The target was a DUF2190 family protein from Pseudomonadaceae, and the sequence used here may represent just one domain of it. Its binding site was a surface built mostly from loops, with strands alongside, and rich in small side chains such as alanine, serine and threonine. The binder was a helical minibinder of 68 residues. All the structures and binding outcomes described here came from computation, and none was measured.

Target sequence: MKTFIQNGDVITVPAPAGGTVSGKLYKVGAIVGVAATSEAAGDPVALKTTGVFELTKTSAQAWAVGDLAYMNPASGILSNASATGLVLVGAVTEVAANPSAVGRVRLNGVSAPAAAS

Starting binder: SHIRRVLEGDFDVRDQAFLNALNKELQARYGGTLEAHNRVVALQERIVAAFRRGDKAEVIRLVRSFLQ

In silico complex, binder last:
Amino acid sequence: MKTFIQNGDVITVPAPAGGTVSGKLYKVGAIVGVAATSEAAGDPVALKTTGVFELTKTSAQAWAVGDLAYMNPASGILSNASATGLVLVGAVTEVAANPSAVGRVRLNGVSAPAAAS
Amino acid sequence: SHIRRVLEGDFDVRDQAFLNALNKELQARYGGTLEAHNRVVALQERIVAAFRRGDKAEVIRLVRSFLQ
């Protein structure tokens, strides 16, 4: 099959400005995933674009299963509240208390601009 | 509205469900841009801290001040 290249769960991209830290969420263009390694800006990095990850959330938010998860593209911090400038990256898979530092999100792999909620 | 109930003092600082609904309402009403979202986050953190202390007057003050 000439059109199949790979399964796409892991995509190698140039590391974004500031580089990557292993285990952190990054966006390169529309691709969003968790960096497998720590790399300098411009160096190849594998992003894990599928799966459920425990990621940094906005502390003073309660999350419910099924909430949409929005990423601040600059900080990588997730919110369940939509705002222009955030990007949709997945859905919440487990309740998180208000307050709490982390929450669990199933990633879409491709981000979309946040819509008003 | 939960915001109006805060301004009127019509809430209990032990009510976690009220706190969660208030914080959701604040983002929905005032957090439409990234900059505004971030300002609401800062407010929400102070409100959560005041709830933990049982400081009802501080919650009212924080919301009133933010709306000005």
């Amino acid at each position: 099959m000439k059109t199949f290249i790979q399964n796409g769960d892991v995509i190698t991209v140039p590391a974004p400005a500031g580089g990557t830290v292993s285990g952190k969420l990054y966006k390169v263009g529309a691709i969003v995933g968790v960096a497998a390694t720590s790399e300098a800006a411009g160096d190849p990095v594998a992003l894990k674009t599928t799966g459920v990850f425990e990621l940094t959330k906005t502390s003073a938010q309660a999350w419910a299963v099924g909430d949409l998860a929005y990423m601040n593209p600059a900080s990588g911090i997730l919110s369940n509240a939509s705002a222009t400038g955030l990007v949709l990256v997945g859905a919440v898979t487990e309740v998180a208390a208000n307050p709490s530092a982390v929450g669990r999100v199933r990633l879409n792999g491709v981000s979309a601009p946040a819509a008003a909620s | 509205s939960h915001i109006r109930r805060v301004l009127e003092g019509d809430f209990d600082v032990r009510d976690q469900a009220f706190l969660n609904a208030l914080n959701k309402e604040l983002q929905a009403r005032y957090g439409g841009t990234l900059e505004a979202h971030n300002r609401v986050v800062a407010l929400q953190e102070r409100i959560v801290a005041a709830f933990r202390r049982g400081d009802k007057a501080e919650v009212i003050r924080l919301v009133r001040s933010f709306l000005q």

In the starting model, the binder presented helix 2, helix 3 and the loop between them. Along helix 2, Q16 hydrogen-bonded to the backbone of target N98, while N20 bonded to the same residue and rested against target A62. Binder N23 made a hydrogen bond to the backbone of target A60, and Q27 lay against target A81. Around the turn, binder G32 and L34 both formed main-chain hydrogen bonds with the backbone of target T84, and the L34 side chain leaned on target L86. Further along helix 3, H37 covered target A83 and L86, V41 met target T58, and V48 sat against target A60 and P99. This binder served as the first working design, the one on which mutations were made and against which they were judged until something outranked it.

The first design carried L19→A, in helix 2, and the modelled interaction got weaker. The leucine had only grazed target N98, and the alanine did the same, so the contacts did not explain the loss. A leucine can support a helix by filling space against its neighbours, and this one may have helped to position binder Q16 and N20. The mutation was dropped.

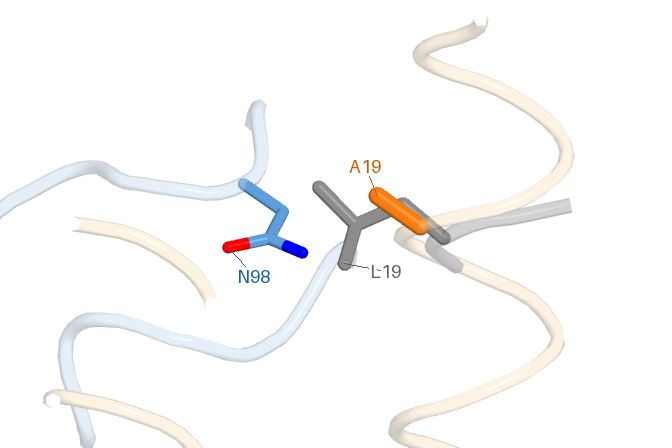
L19→A near target N98, with the old side chain in gray, the new one in orange and the target in blue. The close-ups each come from a single predicted structure, whose polar contacts are dashed; the discussion ignores those that don't recur across predictions.

V48→A, in helix 3, was predicted to be deleterious. The valine had fitted against target A60 and P99, whereas the alanine made only glancing contact with target A60 and N98. Elsewhere, binder E45 settled against target A60, but binder N20 lost its hydrogen bond to target N98. Removing two methyl groups apparently cost a small hydrophobic contact and shifted the interface enough to disturb the neighbouring helix. Valine stayed.

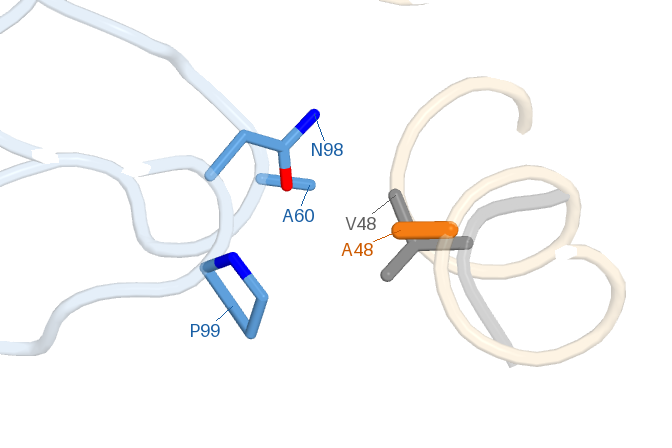
V48→A, shown with target A60, N98 and P99.

The next design combined L19→S with V48→Y and was far inferior by the score. The binder could no longer be placed reliably on the target, so there were no new contacts to interpret. Tyrosine may have been too large for the space that valine occupied against target A60 and P99, while serine removed nonpolar bulk near target N98 and is a poorer helix former than leucine. Either mutation, or both, could have been responsible, and neither was kept.

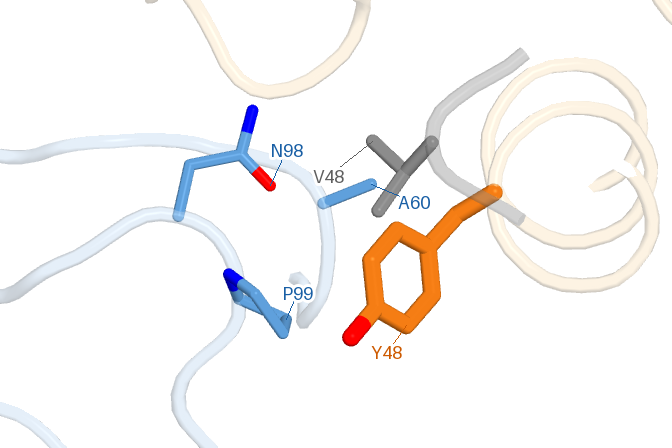
The V48→Y mutation beside target A60, N98 and P99.

I47→L, in helix 3, was predicted to be neutral. Although it sat next to binder V48, neither the isoleucine nor the leucine made a lasting contact with the target. Consecutive residues in a helix point about a hundred degrees apart, so one can lie in an interface while its neighbour faces elsewhere. The swap preserved size and hydrophobicity, which probably explained the tolerance. With nothing gained, the working design retained I47.

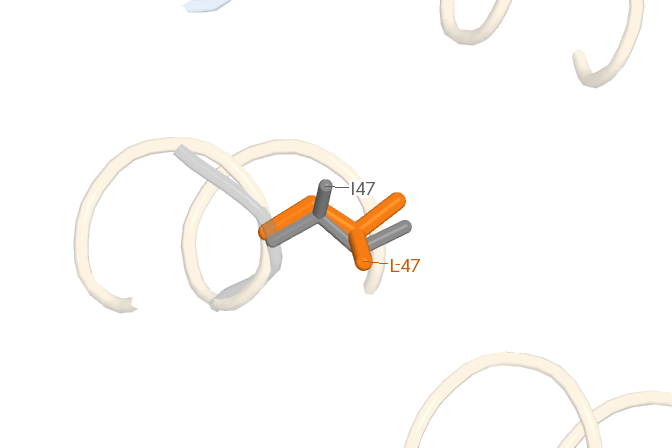
I47→L, with no target residue near enough to be drawn.

With L34→E and E45→L made together in helix 3, the modelled interaction weakened. The binder also adopted a different pose. Previously, L34 had bonded to the backbone of target T84 and rested on target L86, while E45 had brushed target S59 and A60. Now E34 lay against target Q6, and L45 against target A36 and K48, outside the original site. A charge at position 34 would be a poor partner for target L86, and a new exposed leucine could have favored another surface, but the two effects were not separated. The pair was discarded.

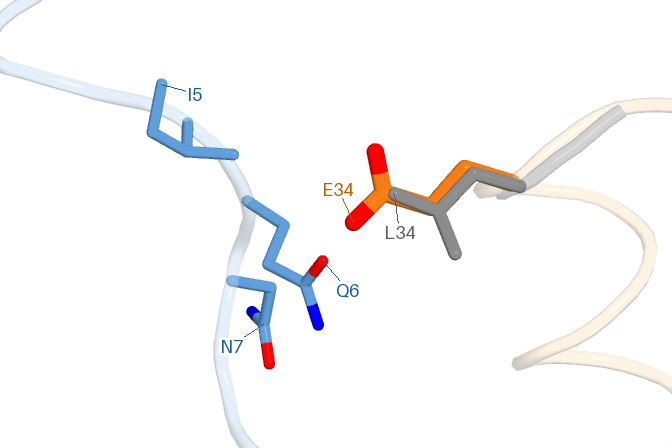
L34→E with target I5, Q6 and N7, the old binder superimposed on the variant's pose.

L19→H was predicted to be strongly deleterious. Where the leucine had made only slight contact with target N98, the histidine variant gave no dependable binding arrangement at all. So light a contact could hardly account for so large an effect. Taken with the alanine result, it suggested that position 19 needed a sizeable aliphatic side chain, perhaps for the binder's own packing, and that a polar ring was harder to accommodate than a simple truncation. Leucine remained.

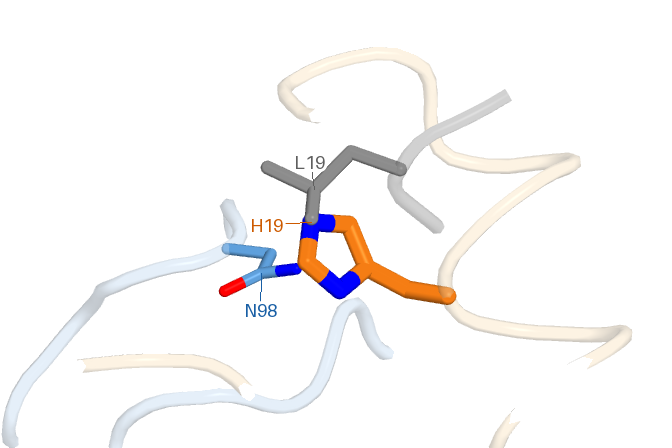
L19→H near target N98, with the variant overlaid on the working design's pose.

Another design introduced V48→D, and the modelled interaction became much weaker. No well-defined complex emerged to replace the one in which valine met target A60 and P99. Those side chains are nonpolar and offer nothing to compensate a carboxylate for the water it must shed, and aspartate is also unfavorable within a helix. Since alanine had fallen short too, the position seemed to need both hydrophobicity and enough bulk to reach the target. The mutation was not retained.

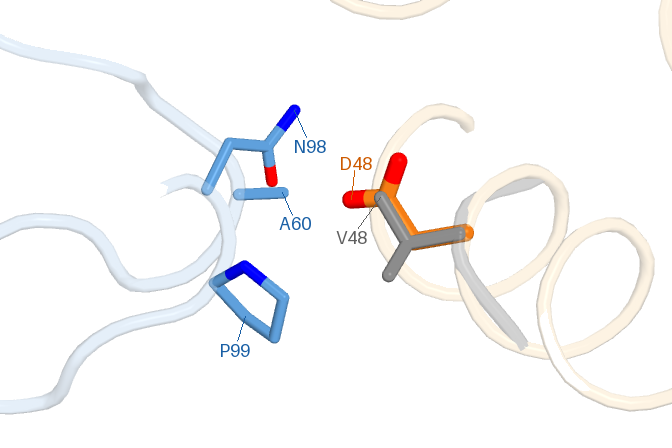
V48→D overlaid on the working design's pose, with target A60, N98 and P99.

N20→Y in helix 2 and H37→L in helix 3 together gave a design that was markedly inferior by the score. Its position on the target was left uncertain. Tyrosine replaced the compact amide that had bonded to target N98 beside A62, and leucine replaced the flat, polar ring that had lain over target A83 and L86. Crowding at the first position and a poorer fit at the second were both plausible, but the result could not be assigned to either. Both original residues were kept.

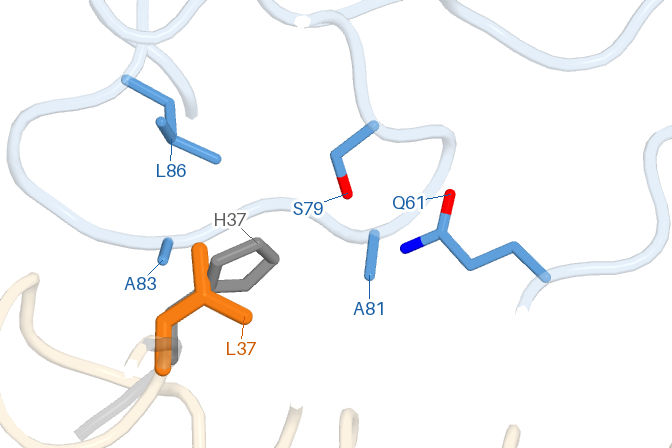
H37→L among target Q61, S79, A81, A83 and L86, with the variant placed in the working design's pose.

On its own, N23→L was predicted to be highly deleterious. The asparagine had reached from helix 2 to hydrogen-bond with the backbone of target A60, and with leucine there the binder found no convincing placement. The two side chains are similar in shape, but leucine cannot make that bond. The likely lesson was that an exposed piece of target backbone needs a polar partner once a binder shields it from water. N23 was left in place.

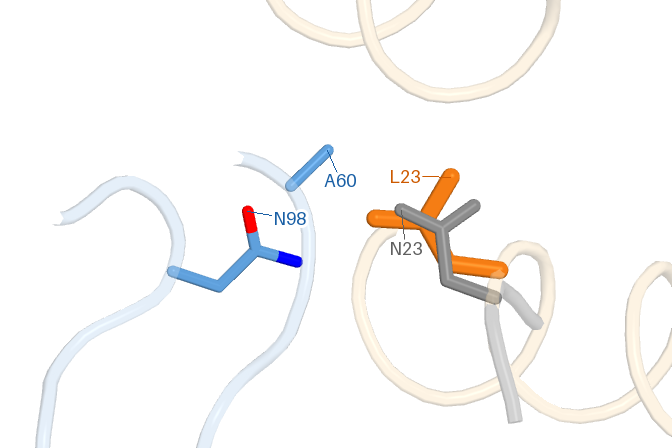
N23→L beside target A60 and N98.

Further along helix 2, Q27→Y made the modelled interaction far weaker. Glutamine had lain against target A81, whereas the tyrosine variant had no trustworthy docked structure. A slender, flexible side chain can follow the contour of a loop, and a rigid aromatic ring may have been unable to do so here. The working design was unchanged.

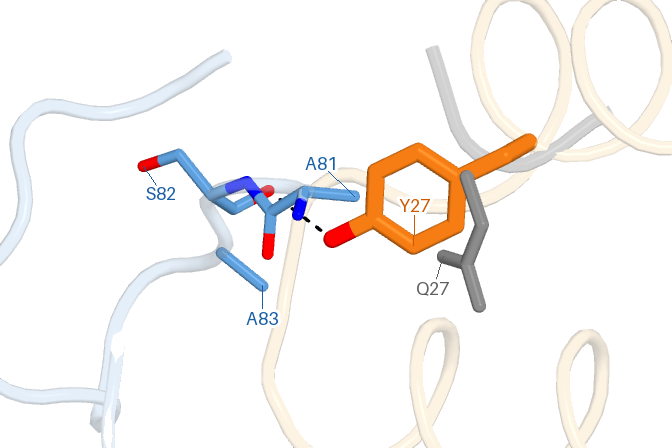
Q27→Y next to target A81, S82 and A83.

The design pairing G32→R, in the connecting loop, with Q44→R, in helix 3, was much inferior by the score. Glycine had bonded through its main chain to target T84, and Q44 had only skimmed target A60. The variant could not be positioned with any certainty. Glycine allows backbone angles that other residues resist, so replacing it may have distorted the turn, although a long, charged side chain near target A60 could also have interfered. Neither arginine was carried forward.

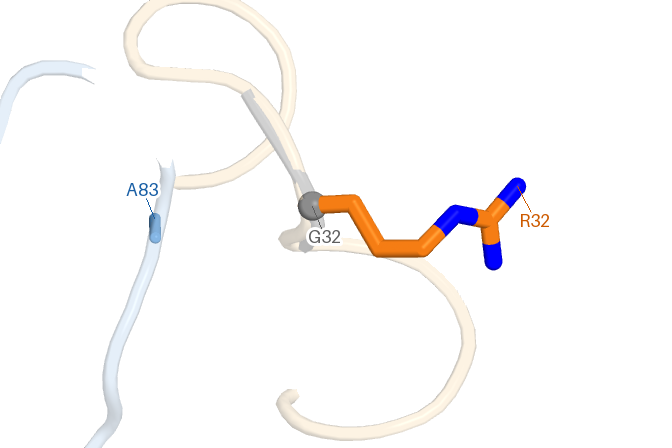
G32→R near target A83, with the variant superimposed on the working design's pose.

Q27→R came next and was predicted to be severely deleterious. The complex in which glutamine touched target A81 gave way to an ill-defined one. Arginine is flexible, so the rigidity of tyrosine could not be a general explanation for the sensitivity of this position. Both replacements were larger than glutamine, and limited room beside the target loop was the simplest reading that covered both. Glutamine stayed.

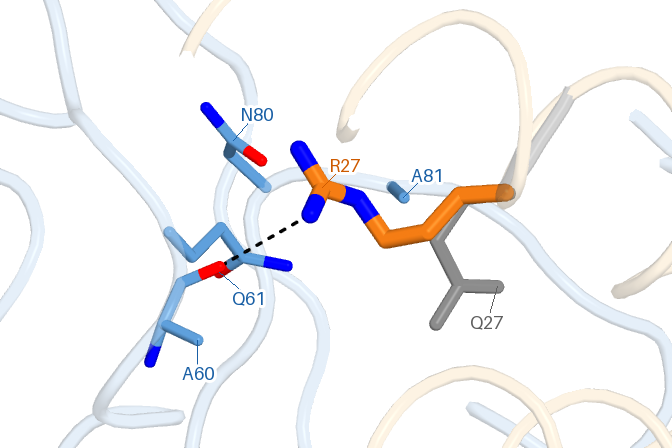
Q27→R with target A60, Q61, N80 and A81.

When E35→K and R52→Q were introduced at opposite ends of helix 3, the modelled interaction got stronger. The contacts revealed little about why. Position 35 had no persistent contact with the target before or after, and position 52 went from none to a light touch on target P99. Reversing one charge and removing another may have improved the electrostatics around the interface or within the binder, but neither mutation could be credited individually. Both entered the working design.

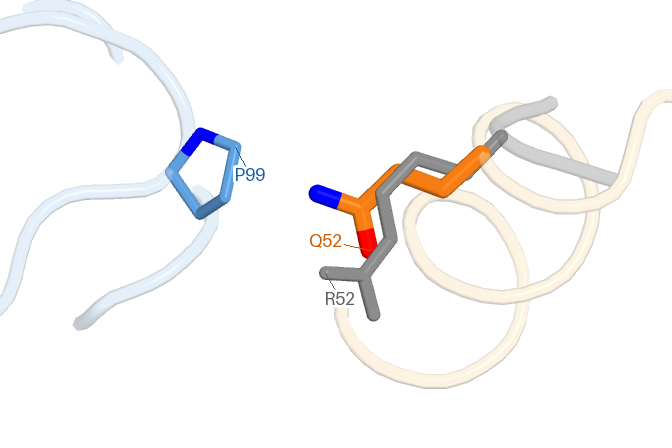
The R52→Q mutation beside target P99.

On that background, G54→N left the modelled interaction essentially unchanged. The residue lay in the loop after helix 3 and did not engage the target as either glycine or asparagine. Asparagine can adopt some of the turn conformations usually taken by glycine, which may have made it an easy substitute. The working design kept G54.

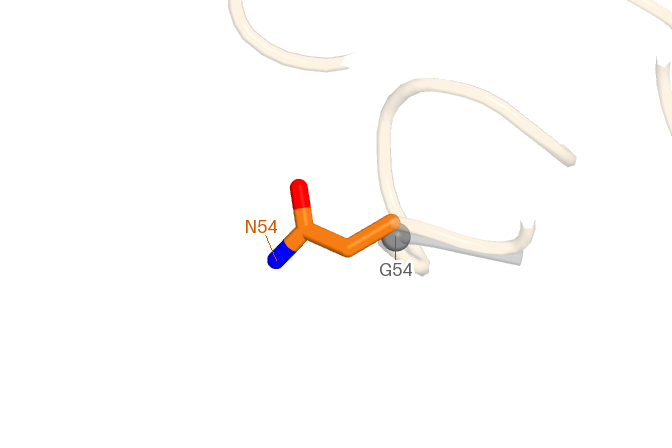
G54→N, with no target residue close enough to appear.

V41→I, in the middle of helix 3, was predicted to be beneficial. Both residues rested against target T58, so the partner stayed the same. Isoleucine preserves the branching of valine and adds one carbon, which probably let it fill the space against the threonine more completely. A designer can sometimes gain in this way by refining the fit of an existing contact. I41 joined K35 and Q52 in the working design.

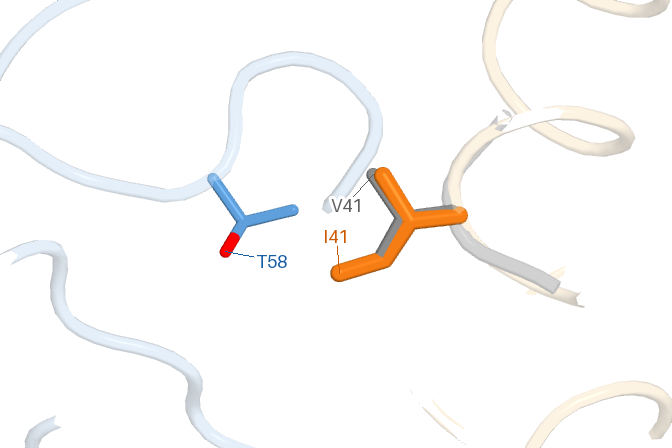
V41→I against target T58.

The following design made two reversions, I41→V and Q52→R, and was inferior by the score. Valine still met target T58, and arginine grazed target P99 as the glutamine had, so the contact partners gave no explanation. The loss agreed with the preference for isoleucine seen when position 41 was changed alone. It did not establish whether Q52 contributed as well. The working design held on to I41 and Q52.

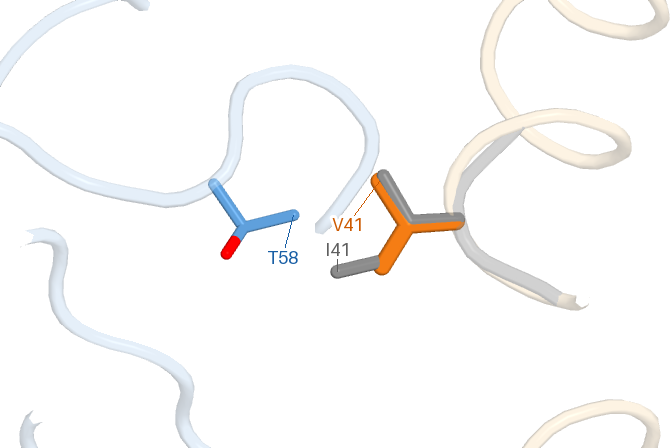
I41→V against target T58.

N38→E, also in helix 3, strengthened the modelled interaction. The asparagine had only just reached target N72, on a strand, whereas the glutamate formed a hydrogen bond with it. Glutamate is longer by one methylene, and its carboxylate is a good acceptor for an amide donor, so added reach and suitable chemistry probably turned a marginal contact into a useful one. E38 was adopted into the working design.

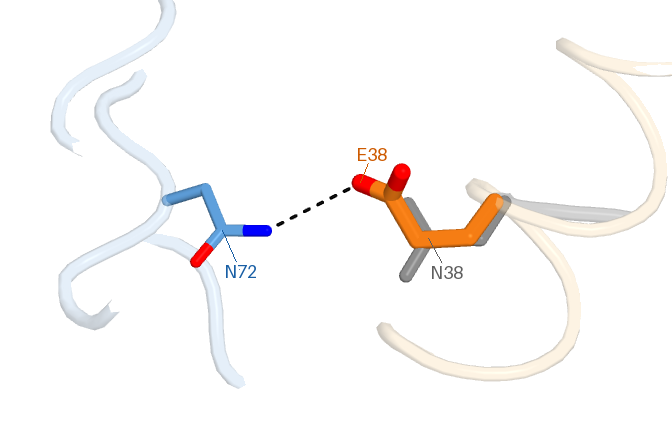
N38→E beside target N72.

G32→S together with H37→E was predicted to be very deleterious. In the working design, the main chain of G32 was hydrogen-bonded to target T84, and H37 by now bonded to target S79 as well as covering target A83 and L86. The variant yielded no credible bound arrangement. Serine may have restricted the turn, and glutamate would have brought a charge against two nonpolar side chains. As in the earlier designs that altered these positions, the paired mutations prevented a separate verdict on either. Both were set aside.

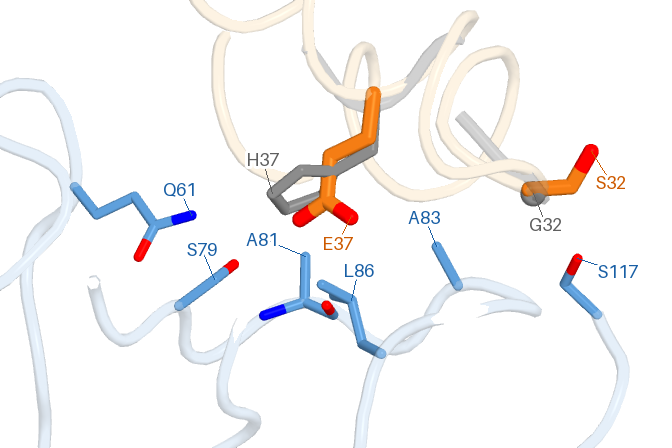
H37→E and G32→S overlaid on the working design's pose, with target Q61, S79, A81, A83, L86 and S117.

With L34→T, at the start of helix 3, the modelled interaction grew much weaker. Leucine had combined a main-chain hydrogen bond to target T84 with side-chain contact against target L86, and the threonine variant had no reliable placement. Threonine could in principle make the same backbone bond, so the side chain was the likely cause. Being shorter, polar and branched close to the backbone, it may have failed to reach target L86 or disturbed the start of the helix. The earlier design containing L34→E was consistent with a need for a hydrophobic residue here, and leucine was retained.

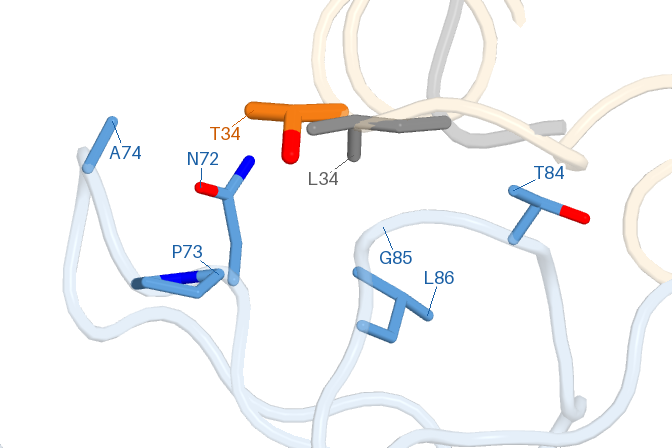
L34→T with target N72, P73, A74, T84, G85 and L86.

The best design overall therefore carried E35→K, N38→E, V41→I and R52→Q. It was far superior to the starting binder by the score, and its interface was predicted with confidence. It preserved the original contacts and added hydrogen bonds from binder E38 to target N72 and from binder H37 to target S79, along with further bonding between the binder's G32 backbone and target T84.

Final binder: SHIRRVLEGDFDVRDQAFLNALNKELQARYGGTLKAHERVIALQERIVAAFQRGDKAEVIRLVRSFLQ

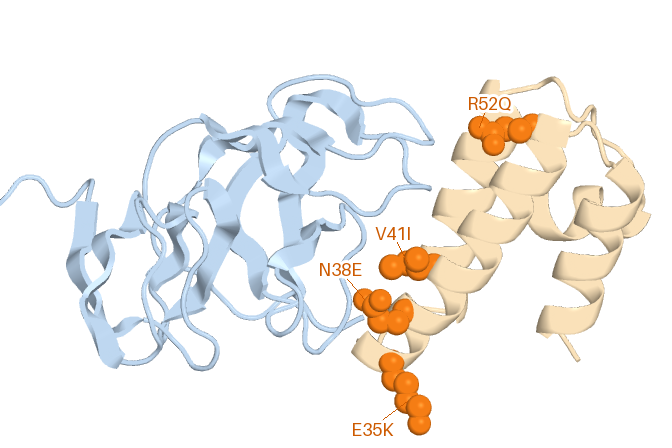
The whole final complex, with the target in pale blue, the binder in pale orange and the side chains that differ from the start as orange spheres.

For this target, the predictions favored a binder that satisfied the exposed loop backbone with hydrogen bonds and covered the small nonpolar patches with closely sized side chains. On helix 2, that meant amides: Q16 and N20 at target N98, N23 at the backbone of target A60, and Q27 against target A81. The evidence was most direct for N23 and Q27, since N20 was changed only in a pair and Q16 was never varied. Around the turn, the favored arrangement had G32 and L34 bonded to target T84, with L34 and H37 covering target L86, although G32 and H37 were never tested alone. On helix 3, the models preferred glutamate at 38 to reach target N72, isoleucine over valine at 41 against target T58, and valine at 48 against target A60 and P99. They also favored leucine at 19, despite its slight contact, and K35 with Q52 as a pair at the periphery.

The predictions argued against replacing the polar side chain at binder position 23 with a hydrophobic one, enlarging position 27, and making positions 19, 34 or 48 smaller or more polar. Conservative swaps away from the interface made little difference. The predicted gains that could be traced to a single mutation came from lengthening a side chain slightly toward a target residue already within reach, with chemistry to match that partner.